# Reading a nanobody interface, one trial at a time

The target was a DUF6894 domain-containing protein from Salinarimonas.

Target sequence: MPVYYFHIRSERGVHPDTEGVRLADGEAVRREAIDRALVEMSEGAKHDEDRMRWMFDVRDDADRPVLSFPFADAIPAG

Starting nanobody, numbered sequentially along the chain: EVQLVESGGGLVQAGGSLRLSCAASGFTISSAIMTWYRQAPGKEREWVAAIIGEGFANYADSVKGRFTISRDNSKNTVYLQMNSLKPEDTAVYYCNVLRKISRYSYKRYWGQGTQVTVSS

Predicted structure:
């Protein structure tokens, strides 16, 4: 399975993912982005930090862009 | 140690109902995003449902209106109520949590699964 890197971009800059994660395909990548965004926003809320404007810049192991995922897109319509 | 233990699977006729349980230990489910996945023989694992923070739930289109995810924080347990079951719902059902283990790292934990078999 390919390895993908989920870098975080925010107004504070870039927080690189140096570990990566093995995922089967693009559907799995998008699902992982949703899951991680929800975790990050939940962690932010515990510390009075609104992470709604953060995003993932997902890259493959050749540093090619795969997905640009704003955290707000993880929120279910309500 | 984080552990997830699924139970409640079994054999049921089409149109029937089952309730799956996922008992969690090593963390508190009220602060986590808990997810059900399923895997039918010869198929890729499929996302089914998730319950988020303050009780928001989200479902795959194939189960929406038939399945309900819920939790009981006092028992640290997540449930999947499955109604109007169809043969295509036959799969091993897995409970899952994604946890942030450091500022830079995540770990995904899986249960061992519980078999659901829906006969015609």
């Amino acid at each position: 399975m390919p390895v993908y890197y989920f870098h975080i971009r925010s107004e504070r800059g870039v927080h690189p993912d140096t570990e990566g994660v093995r995922l089967a395909d693009g559907e799995a990548v998008r699902r992982e982005a949703i899951d991680r965004a929800l975790v990050e926003m939940s962690e932010g809320a515990k510390h009075d930090e609104d992470r709604m404007r953060w995003m993932f810049d997902v890259r493959d192991d050749a540093d090619r862009p795969v997905l640009s995922f704003p955290f707000a897109d993880a929120i279910p319509a309500g | 140690e984080v552990q997830l233990v699924e139970s409640g699977g079994g054999l049921v006729q089409a149109g029937g109902s089952l309730r799956l349980s996922c008992a969690a230990s090593g963390f508190t489910i009220s602060s986590a995003i808990m997810t059900w996945y399923r895997q039918a023989p010869g198929k890729e694992r499929e996302w089914v449902a998730a319950i988020i923070g303050e009780g928001f739930a989200n479902y795959a289109d194939s189960v929406k209106g038939r399945f309900t995810i819920s939790r009981d924080n006092s028992k640290n347990t997540v449930y999947l109520q499955m109604n109007s079951l169809k043969p295509e719902d036959t799969a091993v059902y897995y409970c899952n949590v994604l946890r942030k283990i450091s500022r830079y790292s995540y770990k995904r934990y899986w249960g061992q699964g519980t078999q659901v078999t829906v006969s015609s």

All structures and binding effects here were computed, and only experiments could confirm them.

## CDR3 and its surroundings

The first trial made the substitution K107->E in the binder's CDR3, and the result was a better predicted binder. Neither lysine nor glutamate held a steady contact with the target, although binder I52, in CDR2, gained packing against target V39 and S42. Removing a positive charge may have altered how the loop sat, but the contacts offered no direct explanation. This variant became the template, the best design so far and the basis for subsequent substitutions.

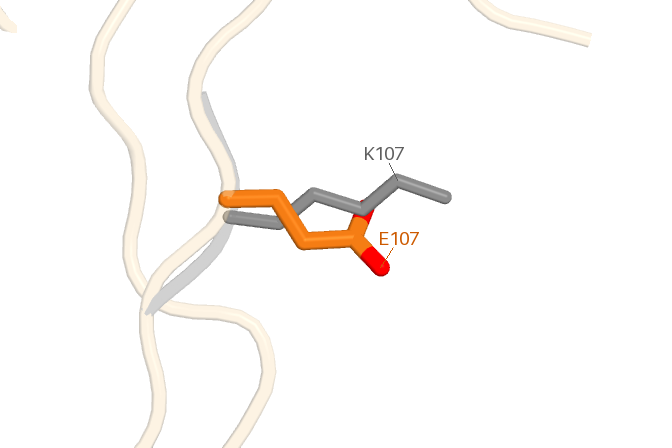
K107->E, with no target residue near enough to draw; in the close-ups, old side chains are gray, new ones orange and target residues blue. Here and below, any dashes link polar atoms that lie close in one sampled model; some don't hold up in repeat predictions, and the text doesn't count them.

Next door, Y106->A was disfavored by the calculation. The tyrosine had rested against target R36 and hydrogen-bonded to E40, both on a helix. Alanine has neither the ring nor the hydroxyl for those jobs, and the binder adopted a different pose, with A106 against target M52.

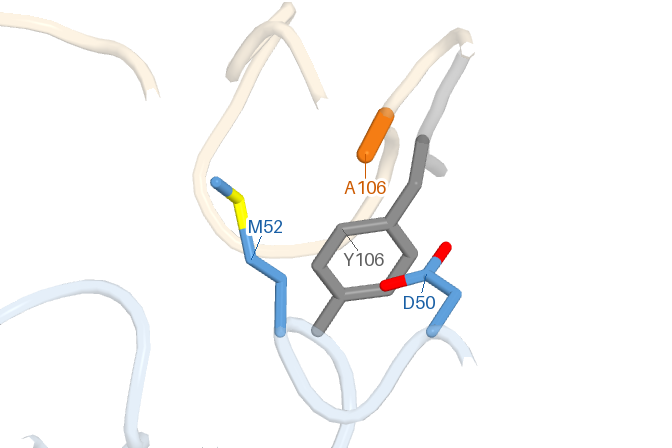
Y106->A near target D50 and M52, with the old binder laid onto the new pose.

With R108->P, also in CDR3, predicted binding was much weaker. The arginine had formed salt bridges with E32 and D35 on the target's helix, and without it no reliable pose emerged. Proline removes the charge and also constrains the backbone, so either effect could have been responsible.

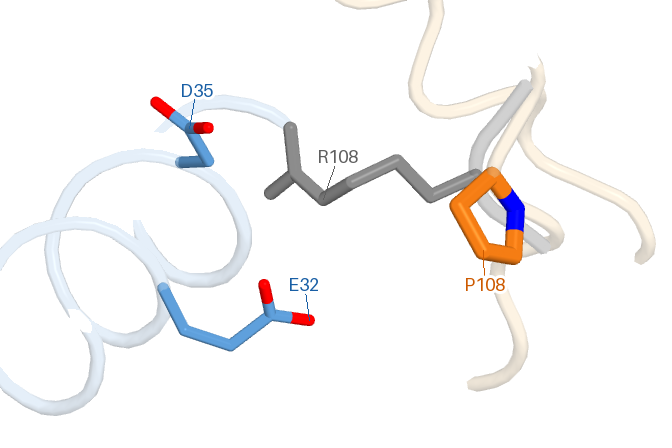
R108->P beside target E32 and D35, with the variant laid onto the template's pose.

Back at position 106, Y106->E gave a poorer predicted binder. The contacts with target R36 and E40 disappeared as the binder moved to another pose. There the glutamate lay against target D50 and M52 and formed a salt bridge with R53, at the price of sitting near the like charge of D50. Notice that a new salt bridge did not guarantee a better design.

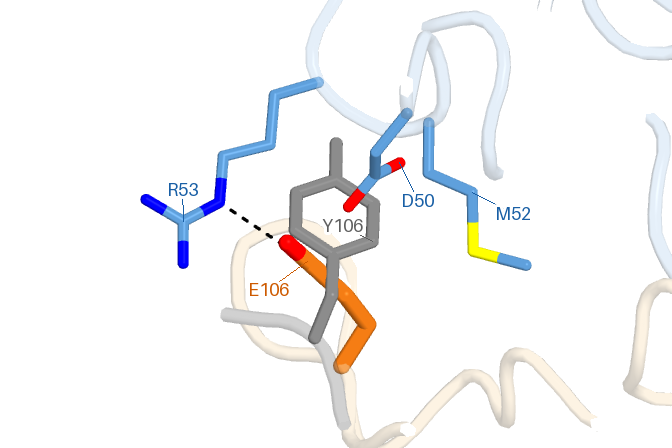
Y106->E near target D50, M52 and R53, with the old binder laid onto the new pose.

The calculation strongly disfavored L98->N, near the start of CDR3. Leucine had packed against target D35 and R36, whereas the asparagine variant could not be placed with confidence. Charged residues have carbon-rich stems, and these probably suited a nonpolar neighbor better than a polar amide.

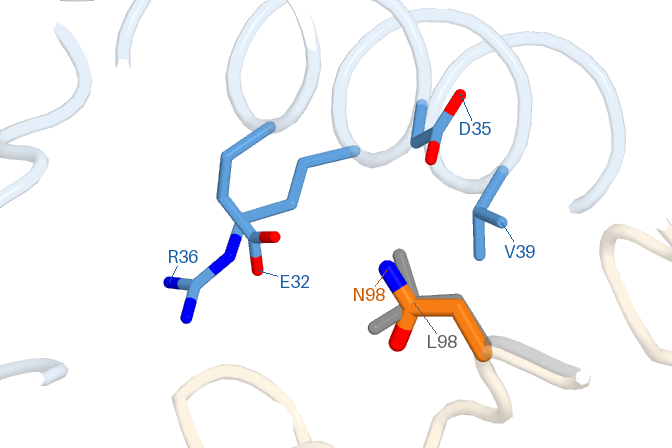
L98->N among target E32, D35, R36 and V39, with the variant laid onto the template's pose.

Predicted binding was weaker with Y106->N. Asparagine hydrogen-bonded to target D50 and touched M52, again in a changed pose that gave up the tyrosine's hold on R36 and E40. Small, acidic and neutral polar replacements had now fared alike, suggesting that tyrosine's combination of ring, reach and hydroxyl helped position the binder. The template still carried only K107->E.

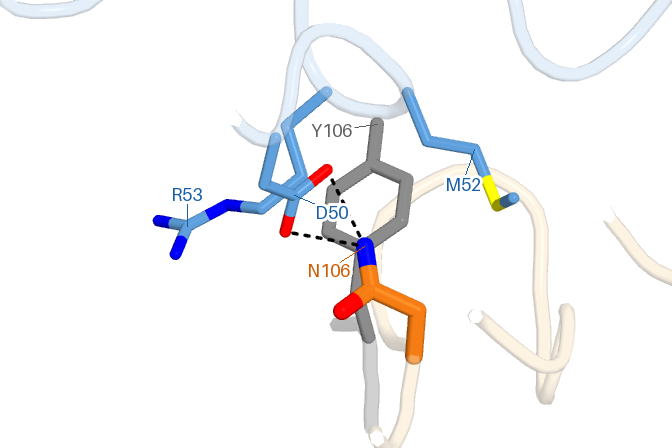
Y106->N near target D50, M52 and R53, with the old binder laid onto the new pose.

## The helix face and the neighboring loop

In CDR1, I33->L produced a much better predicted binder. Isoleucine had touched target D35, L38 and V39. Leucine kept only D35, while binder L98 gained packing against V39. The side chains have the same atoms, but leucine branches farther from the backbone, which perhaps let its neighbors settle more comfortably on the helix. L33 joined the template.

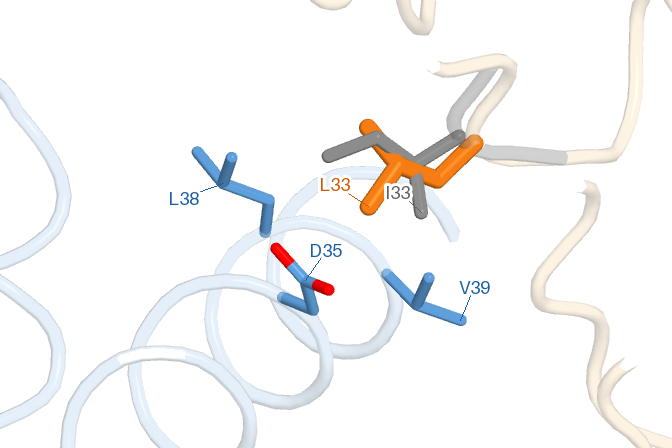
I33->L beside target D35, L38 and V39.

S105->H, in CDR3, left predicted binding essentially unchanged. Histidine preserved serine's hydrogen bond to E19 in a target loop, while binder K100 lost its packing against target V39. Either polar side chain apparently served, and the template kept serine.

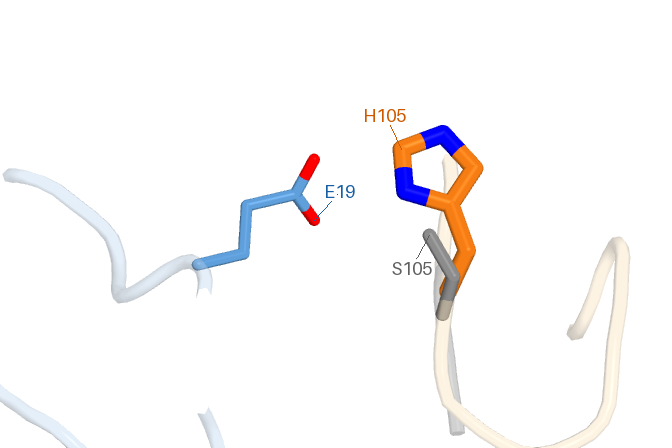
S105->H beside target E19.

The next trial combined L33->I with R108->K, and the pair was heavily disfavored by the calculation. No dependable pose remained in which to find position 33's contact with target D35 or position 108's salt bridges to E32 and D35. Lysine keeps the charge but lacks arginine's broad hydrogen-bonding group. However, the trial also undid the favorable leucine, so we could not assign the loss to lysine alone.

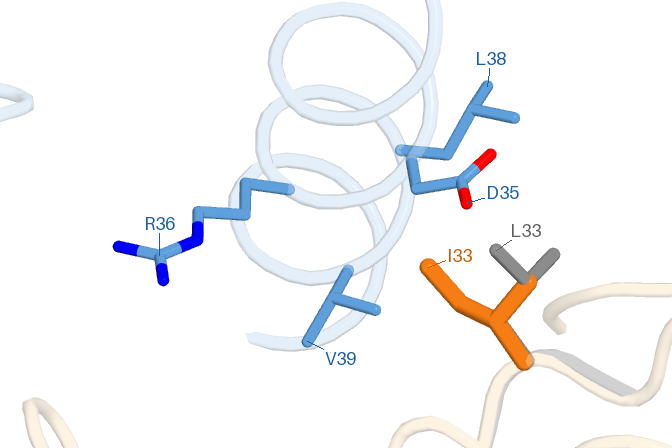
L33->I, from the paired trial, near target D35, R36, L38 and V39, with the variant laid onto the template's pose.

The calculation was indifferent to E54->D in CDR2. Neither residue made a lasting contact with the target, so shortening the side chain while keeping its charge presumably disturbed little. It was not carried forward.

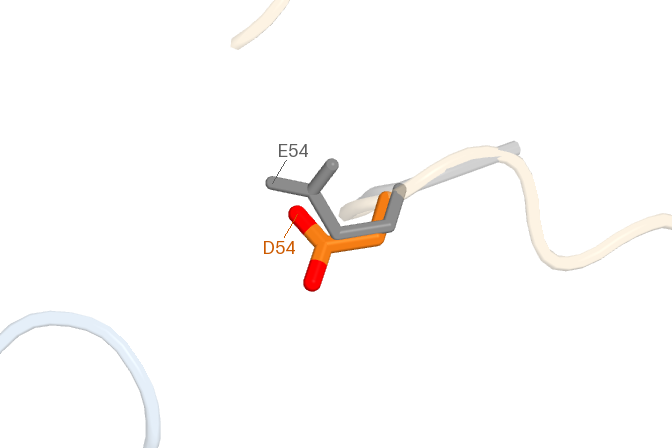
E54->D, with no target residue near enough to draw.

Together, A57->T in CDR2 and Y104->G in CDR3 made predicted binding stronger. Position 57 had no steady target contact before or after. Y104 had packed against and hydrogen-bonded to H15 in the target's loop, whereas glycine only grazed H15, D17 and E19. Binder R103 now packed against H15, and binder K100 gained a salt bridge with target E43 while losing contact with V39.

A more flexible CDR3 might have allowed this rearrangement, but neither substitution was tested alone. Both entered the template.

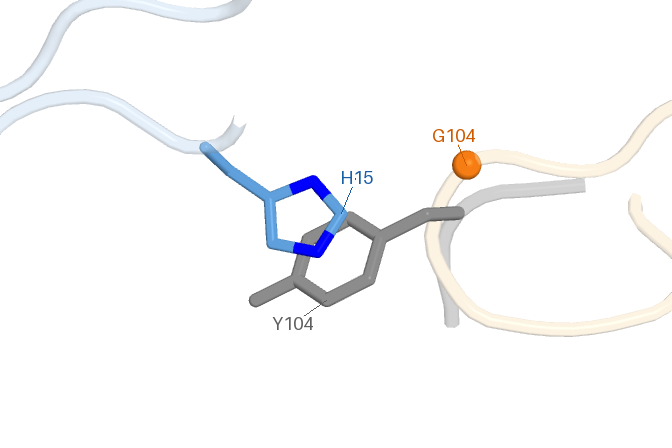
Y104->G, from the paired trial, beside target H15.

## CDR1 and CDR3 across the site

S31->Y, in CDR1, yielded a far poorer predicted binder. Serine had only brushed K46 on the target's helix, and tyrosine packed against it. Meanwhile, binder N58 lost its contact with target P76. The bulky ring may have nudged the binder out of its best fit, though these modest changes hardly explained so large a loss.

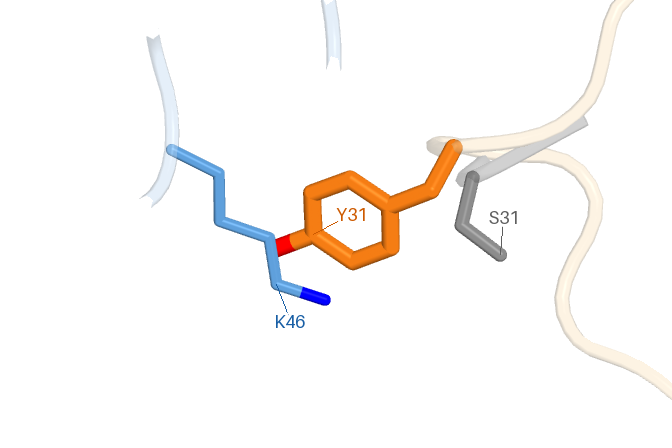
S31->Y beside target K46.

When L33->F was paired with R103->H, predicted binding became much weaker. Phenylalanine extended position 33's contacts from target D35 to L38 and V39, and histidine retained arginine's packing and hydrogen bond with target H15. A potentially repulsive approach between binder E44 and target E27 even disappeared. Crowding by the ring was plausible, but the contacts did not reveal the cause, and the trial did not separate the substitutions.

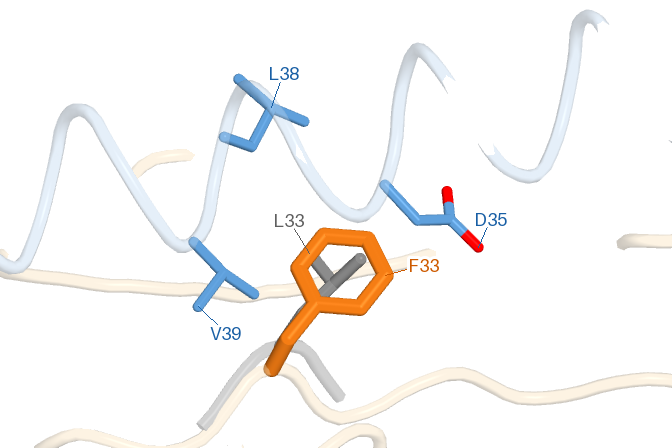
L33->F, from the paired trial, beside target D35, L38 and V39.

S31->D was neither a better nor a poorer predicted binder. Aspartate turned serine's glancing contact with target K46 into a salt bridge. Such pairs often gain little at an interface's edge, where water competes for both charges. Serine stayed, and the comparison with tyrosine suggested that size mattered more here than charge.

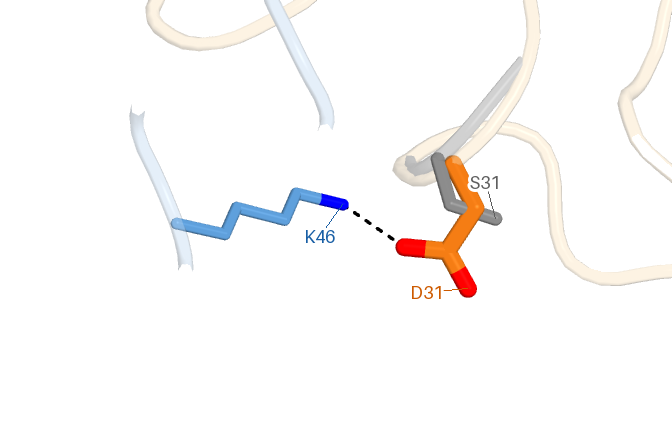
S31->D beside target K46.

R103->G, in CDR3, made no appreciable difference to predicted binding. Glycine gave up the packing and hydrogen bond with target H15, and binder K100 lost its salt bridge to target E43. Binder E44 also moved away from the like charge of target E27, perhaps offsetting those losses. The template kept arginine, although its hold on H15 appeared dispensable.

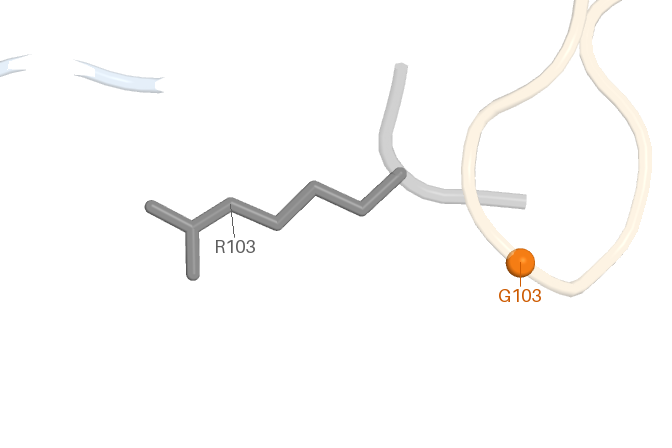
R103->G, with the old binder laid onto the new pose and no target residue near enough to draw.

The CDR3 pair L98->Y and G104->F was strongly disfavored by the calculation. The pose shifted, taking position 98 from target D35, R36 and V39 to D50 and M52. Position 104 left the vicinity of target H15, D17 and E19 to pack against P70. Binder K100 and R103 also lost their contacts with target E43 and H15, respectively. The added bulk probably did not fit the earlier arrangement, though neither ring could be singled out.

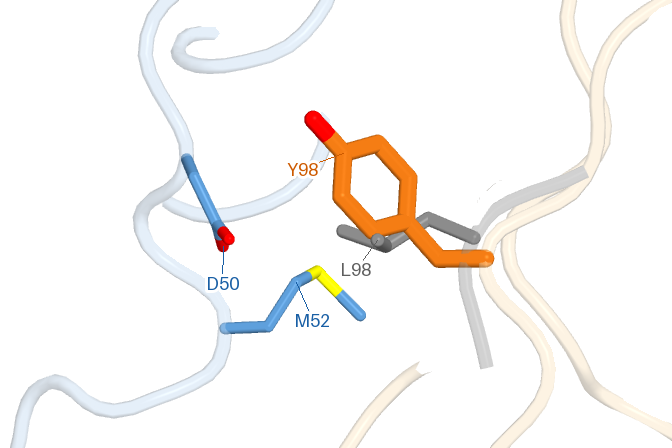
L98->Y, from the paired trial, near target D50 and M52, with the old binder laid onto the new pose.

## The assembled interface

The best design overall carried I33->L, A57->T, Y104->G and K107->E. It was a far better predicted binder than the starting nanobody, with a confidently modelled interface.

Final sequence: EVQLVESGGGLVQAGGSLRLSCAASGFTISSALMTWYRQAPGKEREWVAAIIGEGFTNYADSVKGRFTISRDNSKNTVYLQMNSLKPEDTAVYYCNVLRKISRGSYERYWGQGTQVTVSS

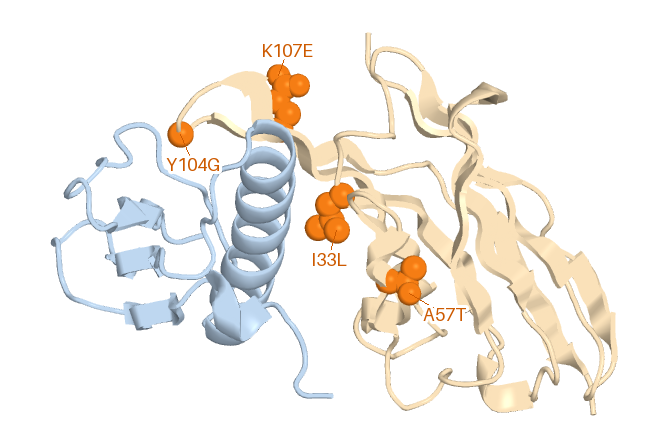
The final complex, with the target in pale blue, the binder in pale orange and side chains that differ from the start as orange spheres.

So what did this target want? The predictions favored a binder that combined nonpolar packing on the helix with positive charges facing its acidic residues. They favored leucine at binder positions 33 and 98, against target D35 and, for L98, R36 and V39. They also favored tyrosine at 106, reaching R36 and E40, and arginine at 108, bridging to E32 and D35.

Other contacts supported the model without being tested by substitution. Binder K100 paired with target E40 and E43, and framework W47 rested on R31. In CDR2, I52, F56 and N58 together covered target L38, V39, S42 and P76.

The calculations also favored glutamate at binder position 107 and the combination of T57 with G104, while tolerating the single substitutions tried at 54, 103 and 105. They argued against a bulky ring at 31, asparagine at 98, proline at 108 and any tested replacement for Y106. Rings at 33, 98 and 104, and lysine at 108, warranted caution, though each was introduced only in a disfavored pair. Above all, the predictions favored preserving the fit along the helix over simply adding contacts.